# Nanobody variants against a CopG family DNA-binding protein

The target is a CopG family DNA-binding protein from Pseudomonadota.

Target sequence: MQYPVLIEDGSETTAFGVVFPDLPGCFSAGDTLGSALLAAREAAAAWIEAAVEAGTAIPAPSGPGDVRNLADGKGWTLHLIDLDRPDDGVR

Starting nanobody: QVQLQESGGGLVQPGGSLRLSCAASGFTLSDSVMSWVRQAPGEGREWVSYISPGGRLKYYADSVKGRFTIARDNVKNTLYLLMDSLKSDDTAVYYCARTPTRRDGTYVGFFDVVWGQGTQVTVSS

Here is the predicted structure of the unmutated complex.
């Protein structure tokens, strides 16, 4: 299942940032794009595991159009990340 | 050592404003995603806002959208939450939080999430 993420490119003085608009409190940072995306997958896995443990519904992914409107002109890029859920039969 | 110290909370009337500050030491704000998280009495923690390492991505919970503004000052290494049009439902302890930065060849766990001590905001008539 693919979730949109917003990615802020890093520089010599700033880290890359990754945010999941559909997963409140799920975000990551890395010193390269690759490490930020790896951290994003790990953060999402941990977020989903915590939601399942708490009995909280896992939000459905937003459409790309909805996310692009939030980010237009903000100096970031849209990416899609494929996430595995621990129990697809429930969510 | 990474440390966060919140300040600026207090008692305010509905419709009022506050500015929360989070002084950071042991790291540079541009190395991390920085967050404000709140916890009302007897409730779980709610992610209120966060700001990307470069400051270009800012996120707000629907409950505070349009009323709260996250900002930072890289020279002072300080994160802010500007809170306007406060409501009684905003009463909570507000925490500053730092999310670990993944380095090449390291795991996310290289830096655990660091929390400050919290600052109380009370909105009461």
């Amino acid at each position: 299942m693919q979730y949109p993420v917003l990615i802020e490119d890093g520089s010599e003085t700033t880290a890359f940032g990754v945010v999941f608009p559909d997963l409140p409190g799920c975000f990551s940072a890395g010193d390269t794009l690759g490490s930020a995306l790896l951290a994003a997958r790990e953060a999402a896995a941990a977020w989903i595991e915590a939601a399942v443990e708490a009995g909280t519904a896992i939000p459905a992914p937003s459409g790309p159009g909805d996310v692009r409107n939030l980010a237009d002109g903000k100096g970031w890029t849209l990416h899609l990340i494929d996430l595995d859920r621990p129990d697809d039969g429930v969510r | 050592q990474v440390q966060l110290q919140e300040s600026g909370g207090g008692l305010v009337q509905p419709g009022g404003s506050l500015r929360l500050s989070c002084a950071a030491s042991g790291f540079t704000l541009s190395d991390s995603v920085m967050s404000w998280v709140r916890q009302a009495p007897g409730e779980g923690r709610e992610w209120v806002s966060y700001i990307s390492p470069g400051g270009r991505l800012k996120y707000y919970a629907d409950s505070v959208k349009g009323r709260f503004t996250i900002a930072r000052d890289n020279v002072k290494n300080t994160l802010y939450l500007l809170m306007d049009s406060l409501k009684s439902d905003d009463t909570a302890v507000y925490y500053c939080a730092r999310t670990p930065t993944r380095r090449d060849g390291t795991y996310v766990g290289f830096f655990d999430v660091v929390w400050g001590q919290g600052t109380q905001v009370t909105v009461s008539s």

All structures and binding outcomes here are computed predictions, not measurements.

## 1. Pro53→Leu + Leu57→Tyr

Both mutations fall in CDR2 of the starting nanobody, our first baseline (numbering is sequential along each chain). Pro53 rests on target Ala15 and Gly17, and Leu57 lies against target Leu6, Glu8 and Trp76.

The variant is predicted to bind more weakly and is dropped. It has no reliable docked position from which to read contacts. Either larger side chain might crowd the target's strands.

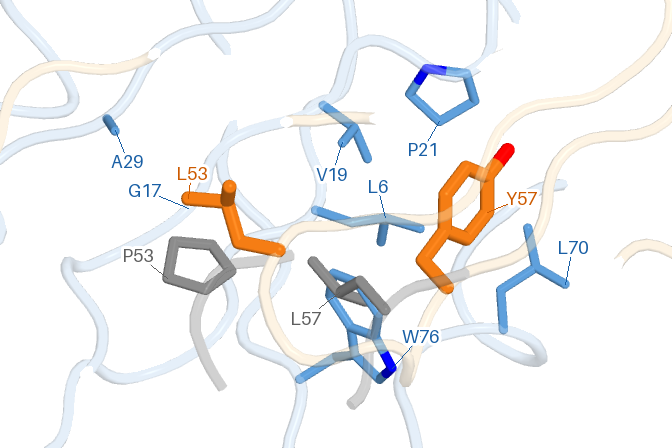
Leu57→Tyr + Pro53→Leu, with old side chains in gray, new ones in orange, and target residues including Leu6, Gly17, Val19 and Trp76 in blue. Throughout, dashed lines are the polar contacts of just the one model drawn; the text counts only contacts that most of the models share.

## 2. Pro53→Leu + Asp104→Trp

The same mutation over target Ala15 and Gly17 is now paired with one in CDR3. Asp104 hydrogen-bonds to target Asp31 through its backbone, with the two negative charges close together.

The result is a predicted loss, and the baseline stands. The binding geometry is uncertain, and any relief of charge repulsion does not show. Leu53 is a suspect, being common to both variants, but it is not tested alone.

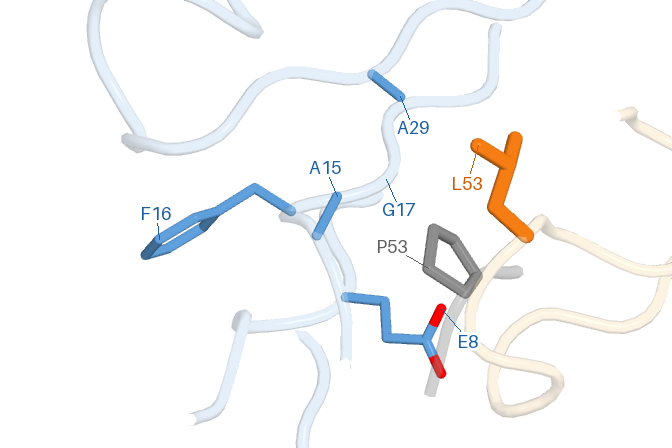
Pro53→Leu with target Glu8, Ala15, Phe16, Gly17 and Ala29.

## 3. Tyr50→Phe + Arg103→Tyr

Tyr50 in CDR2 lies against target Val19 and Phe27, while Arg103 in CDR3 only grazes target Asp31.

This pair scores below the baseline and is set aside. No dependable complex emerges. Phenylalanine keeps the ring, so the missing hydroxyl may matter, although the lost positive charge near Asp31 is also a plausible cause.

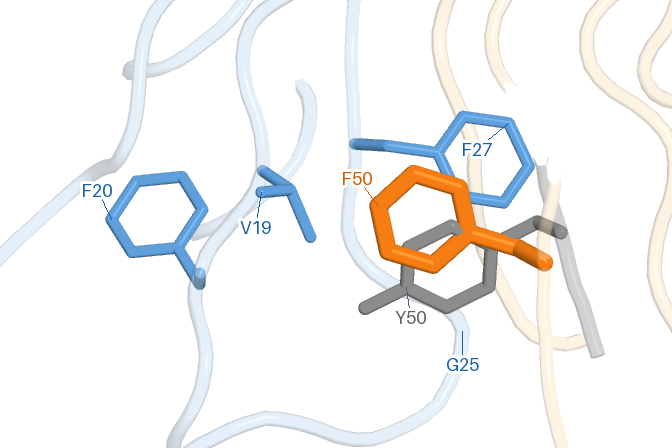
Tyr50→Phe with target Val19, Phe20, Gly25 and Phe27.

## 4. Arg56→Lys + Val108→Leu

Arg56 in CDR2 lies along target Glu8, making a salt bridge and a backbone hydrogen bond to it, and also bonds to the backbone of target Asp9. Val108 in CDR3 brushes target Ala39 and Glu42.

Predicted affinity decreases, so neither mutation is kept. The nanobody cannot be placed with confidence, and the contacts do not explain why such conservative changes cost anything.

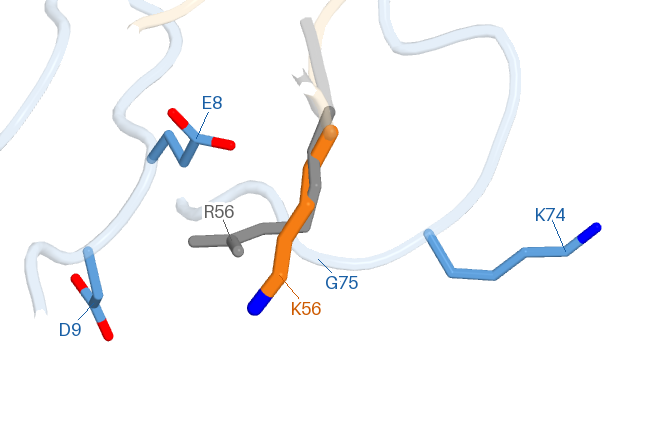
Arg56→Lys with target Glu8, Asp9, Lys74 and Gly75.

## 5. Tyr59→Ala + Arg103→Asn

Tyr59 in CDR2 has no persistent contact with the target, and Arg103 has only a marginal one with target Asp31.

The predicted effect is negative, leaving the baseline unchanged. The docking is unresolved. With so little direct contact at stake, the cause may be indirect, such as altered loop support or reduced attraction to an acidic target.

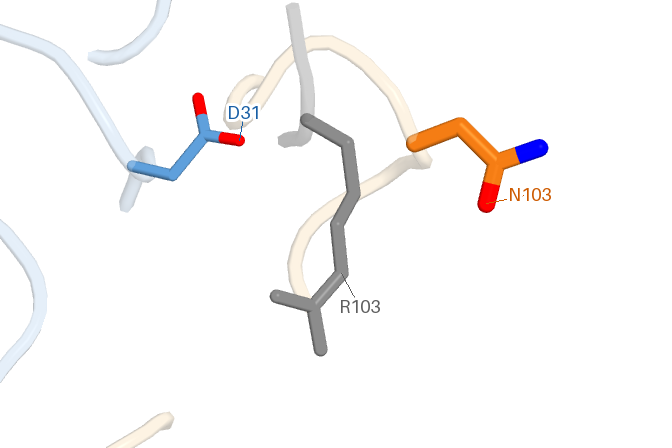
Arg103→Asn near target Asp31, with the variant superimposed on the baseline pose.

## 6. Tyr50→Arg + Tyr59→His

Two CDR2 tyrosines change together. Tyr50 covers target Val19 and Phe27, whereas Tyr59 has no regular partner.

The variant scores below the baseline and is discarded. Its orientation on the target is unclear. Putting arginine's charge against a hydrophobic patch is probably costly, though His59 may contribute too.

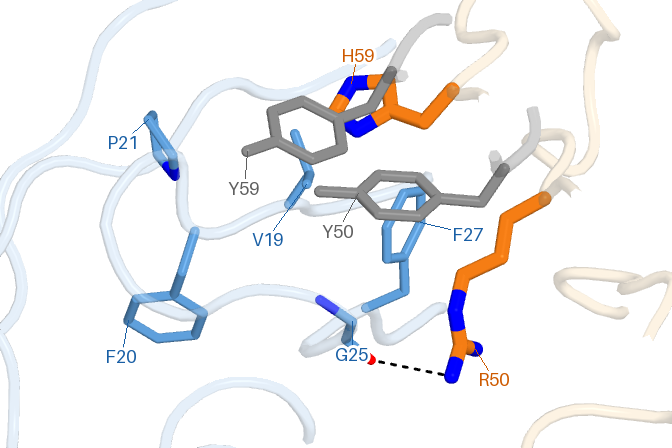
Tyr50→Arg + Tyr59→His with target residues including Val19, Pro21, Gly25 and Phe27.

## 7. Pro100→Val + Arg102→Phe

In CDR3, Pro100 just reaches target Ala29. Arg102 pairs its backbone with those of target Ala29 and Asp31, runs along target Ser35, Leu38 and Ala39, and forms a salt bridge with target Glu42.

Binding is predicted to weaken, and both original residues stay. The model offers no trustworthy new contacts. Phenylalanine cannot make the salt bridge, and removing proline may loosen the loop, so either mutation could be responsible.

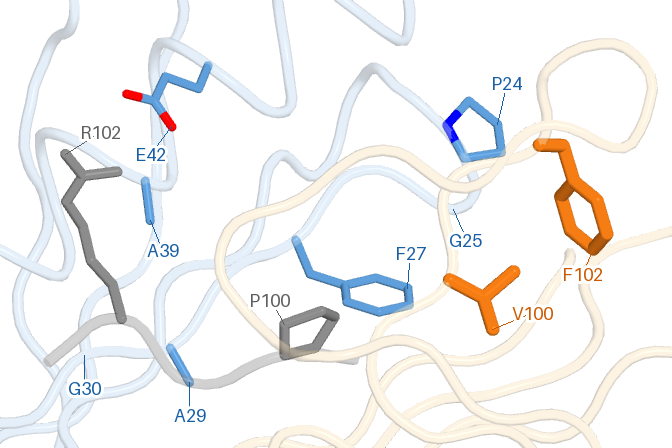
Arg102→Phe + Pro100→Val overlaid on the baseline pose, with target residues including Phe27, Ala29, Ala39 and Glu42.

## 8. Ser30→Arg + Ser52→Thr

Ser30 in CDR1 touches target Thr14 and hydrogen-bonds to the backbones of target Thr13 and Ala15. Ser52 in CDR2 sits against target Glu8 and hydrogen-bonds to it.

Predicted affinity is essentially unchanged, and the baseline is retained. Arg30 keeps the Thr13 bond and leans on Thr13 and Thr14, but loses the bond to Ala15. Thr52 reproduces serine's contacts. The tie probably reflects a preserved hydroxyl at position 52 and an even trade in CDR1.

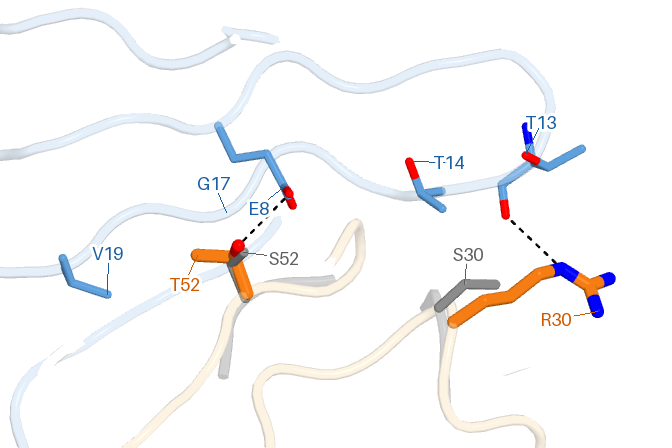
Ser30→Arg + Ser52→Thr with target Glu8, Thr13, Thr14, Gly17 and Val19.

## 9. Arg56→Pro + Val108→Lys

Arg56 engages target Glu8 and Asp9, and Val108 lightly meets the target helix at Ala39 and Glu42.

This is a predicted loss and is not carried forward. There is no well-defined binding mode. Proline lacks an amide hydrogen and restricts the backbone, which could disturb the bond to Glu8, but its effect cannot be separated from that of Lys108.

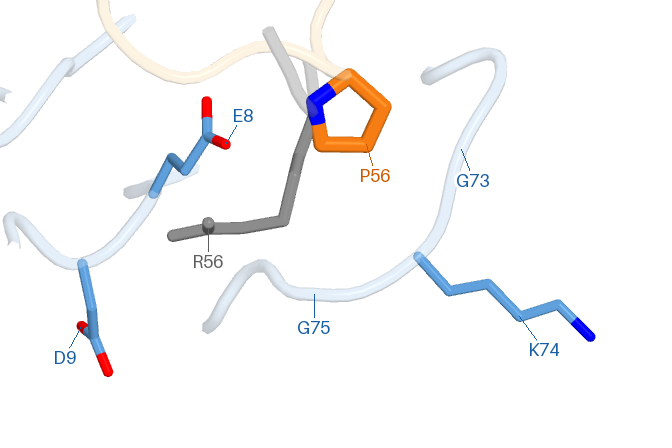
Arg56→Pro with target residues including Glu8, Asp9 and Lys74.

## 10. Gly55→Asp + Arg56→Ser

These CDR2 neighbours both bond to target Glu8 through their backbones. Arg56 adds its salt bridge to Glu8 and its bond to target Asp9.

The variant is predicted to bind more weakly, so the baseline holds. Its placement is unreliable. Aspartate brings negative charge toward an acidic patch and may strain a turn suited to glycine, so the result says little about serine by itself.

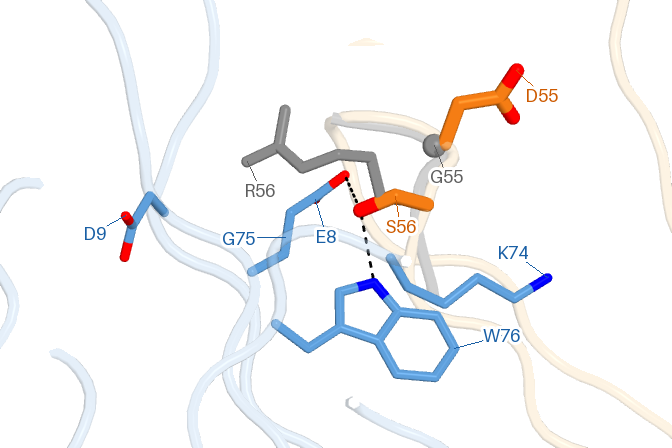
Arg56→Ser + Gly55→Asp with target Glu8, Asp9, Lys74, Gly75 and Trp76.

## 11. Ser30→Leu + Gly55→Lys

Ser30 contacts the target from Thr13 to Ala15, and the Gly55 backbone bonds to target Glu8.

Predicted affinity decreases and the pair is dropped, again without a convincing complex. Variants with either charge at position 55 have now lost ground, which hints that glycine's geometry matters more than charge. Each carries a second mutation, however, and here Leu30 also removes a hydroxyl.

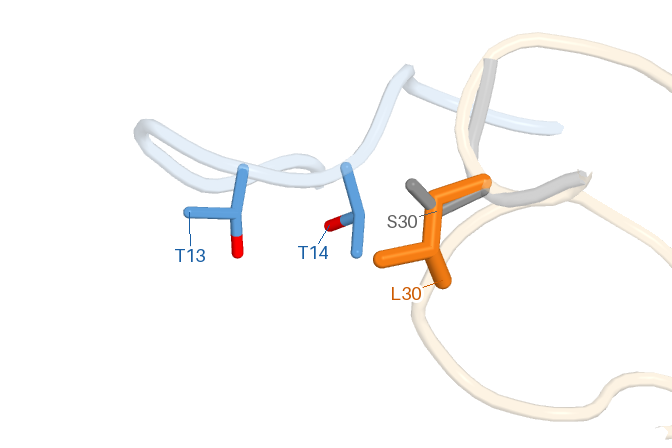
Ser30→Leu beside target Thr13 and Thr14, with the variant placed on the baseline pose.

## 12. Leu57→Lys + Arg102→Tyr

Leu57 nestles among target Leu6, Glu8 and Trp76. Arg102 follows the target helix and pairs with its Glu42.

The predicted effect is negative, and neither mutation survives. The new contacts cannot be read with confidence. Both swaps look chemically mismatched, since one puts charge on a largely nonpolar site and the other takes it out of a salt bridge.

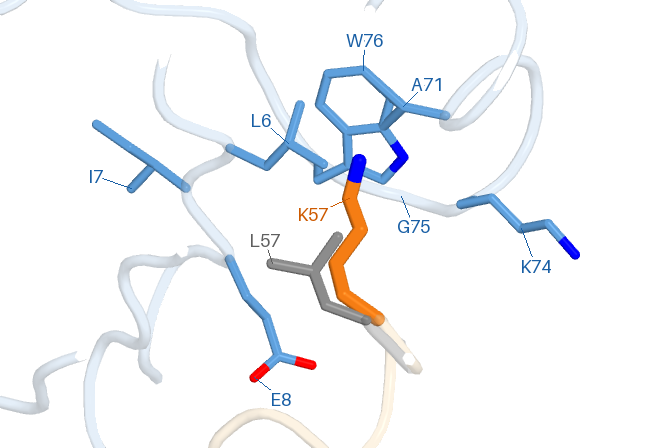
Leu57→Lys superimposed on the baseline pose, with target residues including Leu6, Ile7, Glu8 and Trp76.

## 13. Arg56→Asn + Asp104→Thr

Two charged residues become neutral and polar. Arg56 pairs with target Glu8, while Asp104 sits near the like charge of target Asp31 and bonds to it through the backbone.

The combination scores below the baseline, which remains the starting nanobody. The prediction does not settle on a binding position, and the old contacts do not reveal which mutation is responsible.

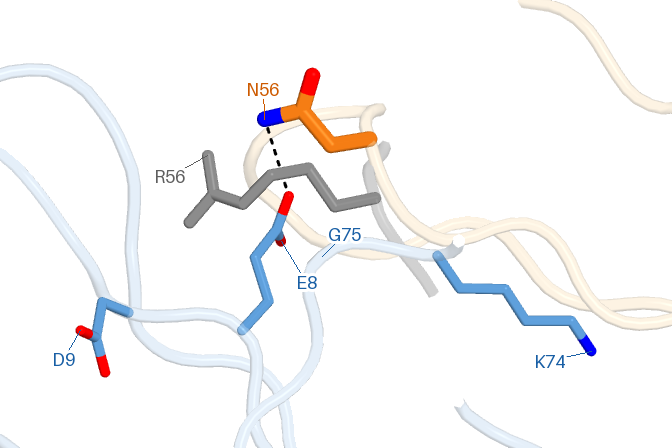
Arg56→Asn with target Glu8, Asp9, Lys74 and Gly75.

## 14. Ser52→Met + Phe111→Ile

Ser52 contacts only target Glu8, to which it hydrogen-bonds. Phe111 in CDR3 makes no consistent contact with the target.

The predicted gain is large, and this variant becomes the baseline. Met52 gives up the hydrogen bond but still touches Glu8 and extends across target Gly17, Val19 and Phe27. The nanobody shifts as well. Tyr50 now meets target Gly25 and bonds to its backbone, the Leu57 backbone bonds to Glu8, and Ser30 releases target Thr13 through Ala15.

The likely explanation is that methionine covers a hydrophobic strand surface beyond the reach of serine or threonine. Ile111 has no stable contact either, but it could help by reshaping CDR3, so the credit belongs to the pair.

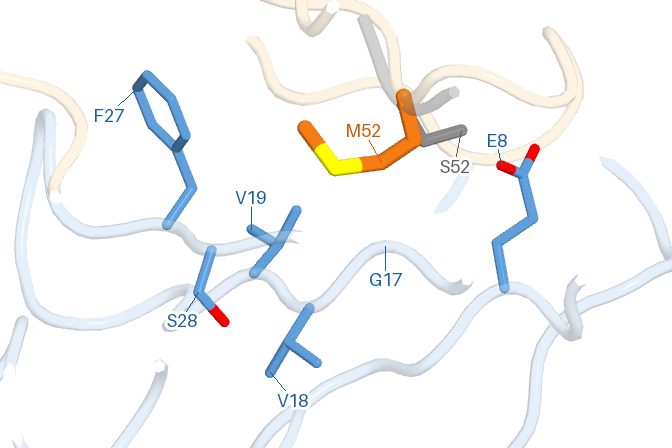
Ser52→Met with target residues including Glu8, Gly17, Val19 and Phe27.

## 15. Thr101→Lys + Phe110→Tyr

Both positions are in CDR3. In the new baseline, Thr101 rests on target Ala29, and Phe110 lies against Ala46 and Trp47 of the target helix.

The variant is predicted to bind more tightly, and both mutations join the baseline. Lys101 trades the Ala29 contact for a salt bridge with target Asp31. Tyr110 keeps the helix contacts, adds target Ala50 and Gly25, and pairs its backbone with that of Gly25.

Elsewhere, Gly105 makes a backbone bond with target Asp31, Val108 settles against target Glu42 and Leu57 reaches target Val18, while Gly55 loses its bond to target Glu8. Charge complementarity and broader aromatic contact could both contribute.

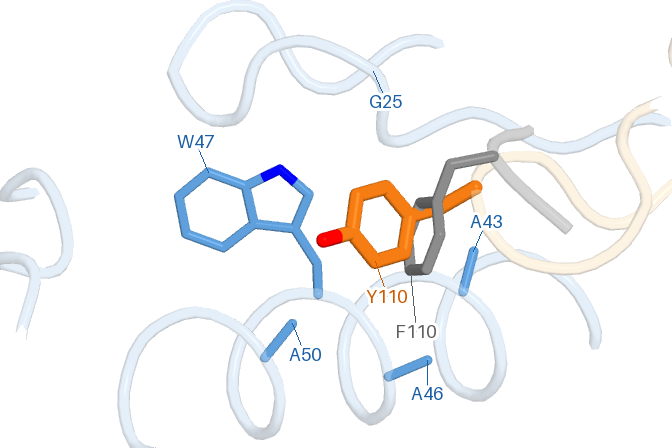
Phe110→Tyr with target Gly25, Ala43, Ala46, Trp47 and Ala50.

## 16. Arg56→Ser + Thr106→Gly

Arg56 still holds its salt bridge and backbone bond to target Glu8, along with its bond to target Asp9. Thr106 in CDR3 leans on target Ser35 and Ala39.

Predicted affinity increases, and the pair is kept. Ser56 preserves the backbone bond to Glu8 and hydrogen-bonds to target Trp76, giving up the salt bridge and the Asp9 bond. Gly106 only skims target Ala29, Gly30 and Ala39, but Tyr107 gains contact with target Ala15 and Gly30, and Pro53 with Ala15. The backbone bonds from Gly54 to target Glu8 and from Tyr110 to target Gly25 disappear, as does Leu57's contact with target Val18.

Glycine may let CDR3 settle more closely on the strands. Arg56→Ser was also part of the predicted loss in variant 10, so the difference presumably lies in its partner mutation or the altered baseline.

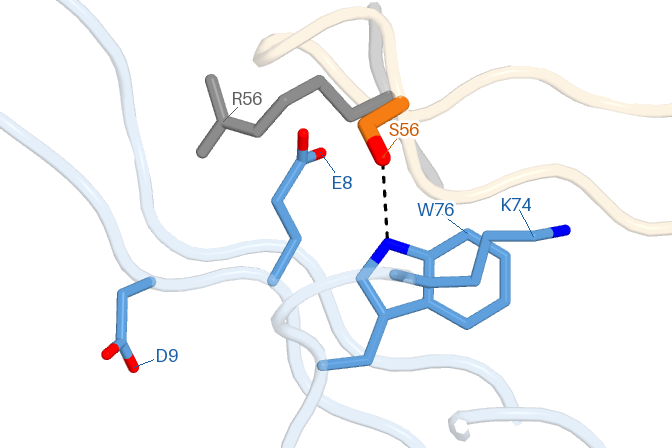
Arg56→Ser with target Glu8, Asp9, Lys74 and Trp76.

## The best design and what the predictions favor

Variant 16 ranks highest, with a large predicted gain over the start and a confidently modelled interface. It carries Ser52→Met + Arg56→Ser + Thr101→Lys + Thr106→Gly + Phe110→Tyr + Phe111→Ile.

Final nanobody: QVQLQESGGGLVQPGGSLRLSCAASGFTLSDSVMSWVRQAPGEGREWVSYIMPGGSLKYYADSVKGRFTIARDNVKNTLYLLMDSLKSDDTAVYYCARTPKRRDGGYVGYIDVVWGQGTQVTVSS

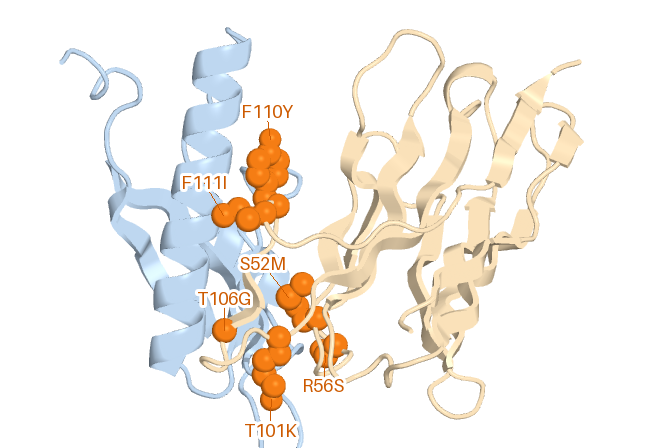
The final complex, with the target in pale blue, the nanobody in pale orange, and side chains that differ from the start as orange spheres.

The predictions favor hydrophobic cover for the target's strands. Nanobody Val33, Trp47, Tyr50, Met52 and Thr99 gather around target Phe27, while Tyr50, Met52, Leu57 and Tyr59 cover target Val19. This suggests a long nonpolar side chain at nanobody position 52, tyrosine at 50 and leucine at 57. Along the target helix, the preferred arrangement has an aromatic Tyr110 flanked by aliphatic Val108 and Ile111, the last touching target Glu42 and Ala46 in the final model.

Around this core, positive side chains at nanobody positions 101 and 102 complement target Asp31 and Glu42. Target Glu8 is held by the backbones of nanobody residues 56 and 57, so a small polar residue can serve at 56. Nanobody Gly105, Tyr107 and Gly109 pair their backbones with target Asp31, Ala29 and Phe27, a fit that glycine at 106 may ease.

Because every mutation comes with a partner, these individual preferences remain inferences. With that caution, the predictions favor a nanobody that avoids charge at 50 and 57, extra bulk at 53 and 55, proline at 56, and an aromatic ring in place of Arg102.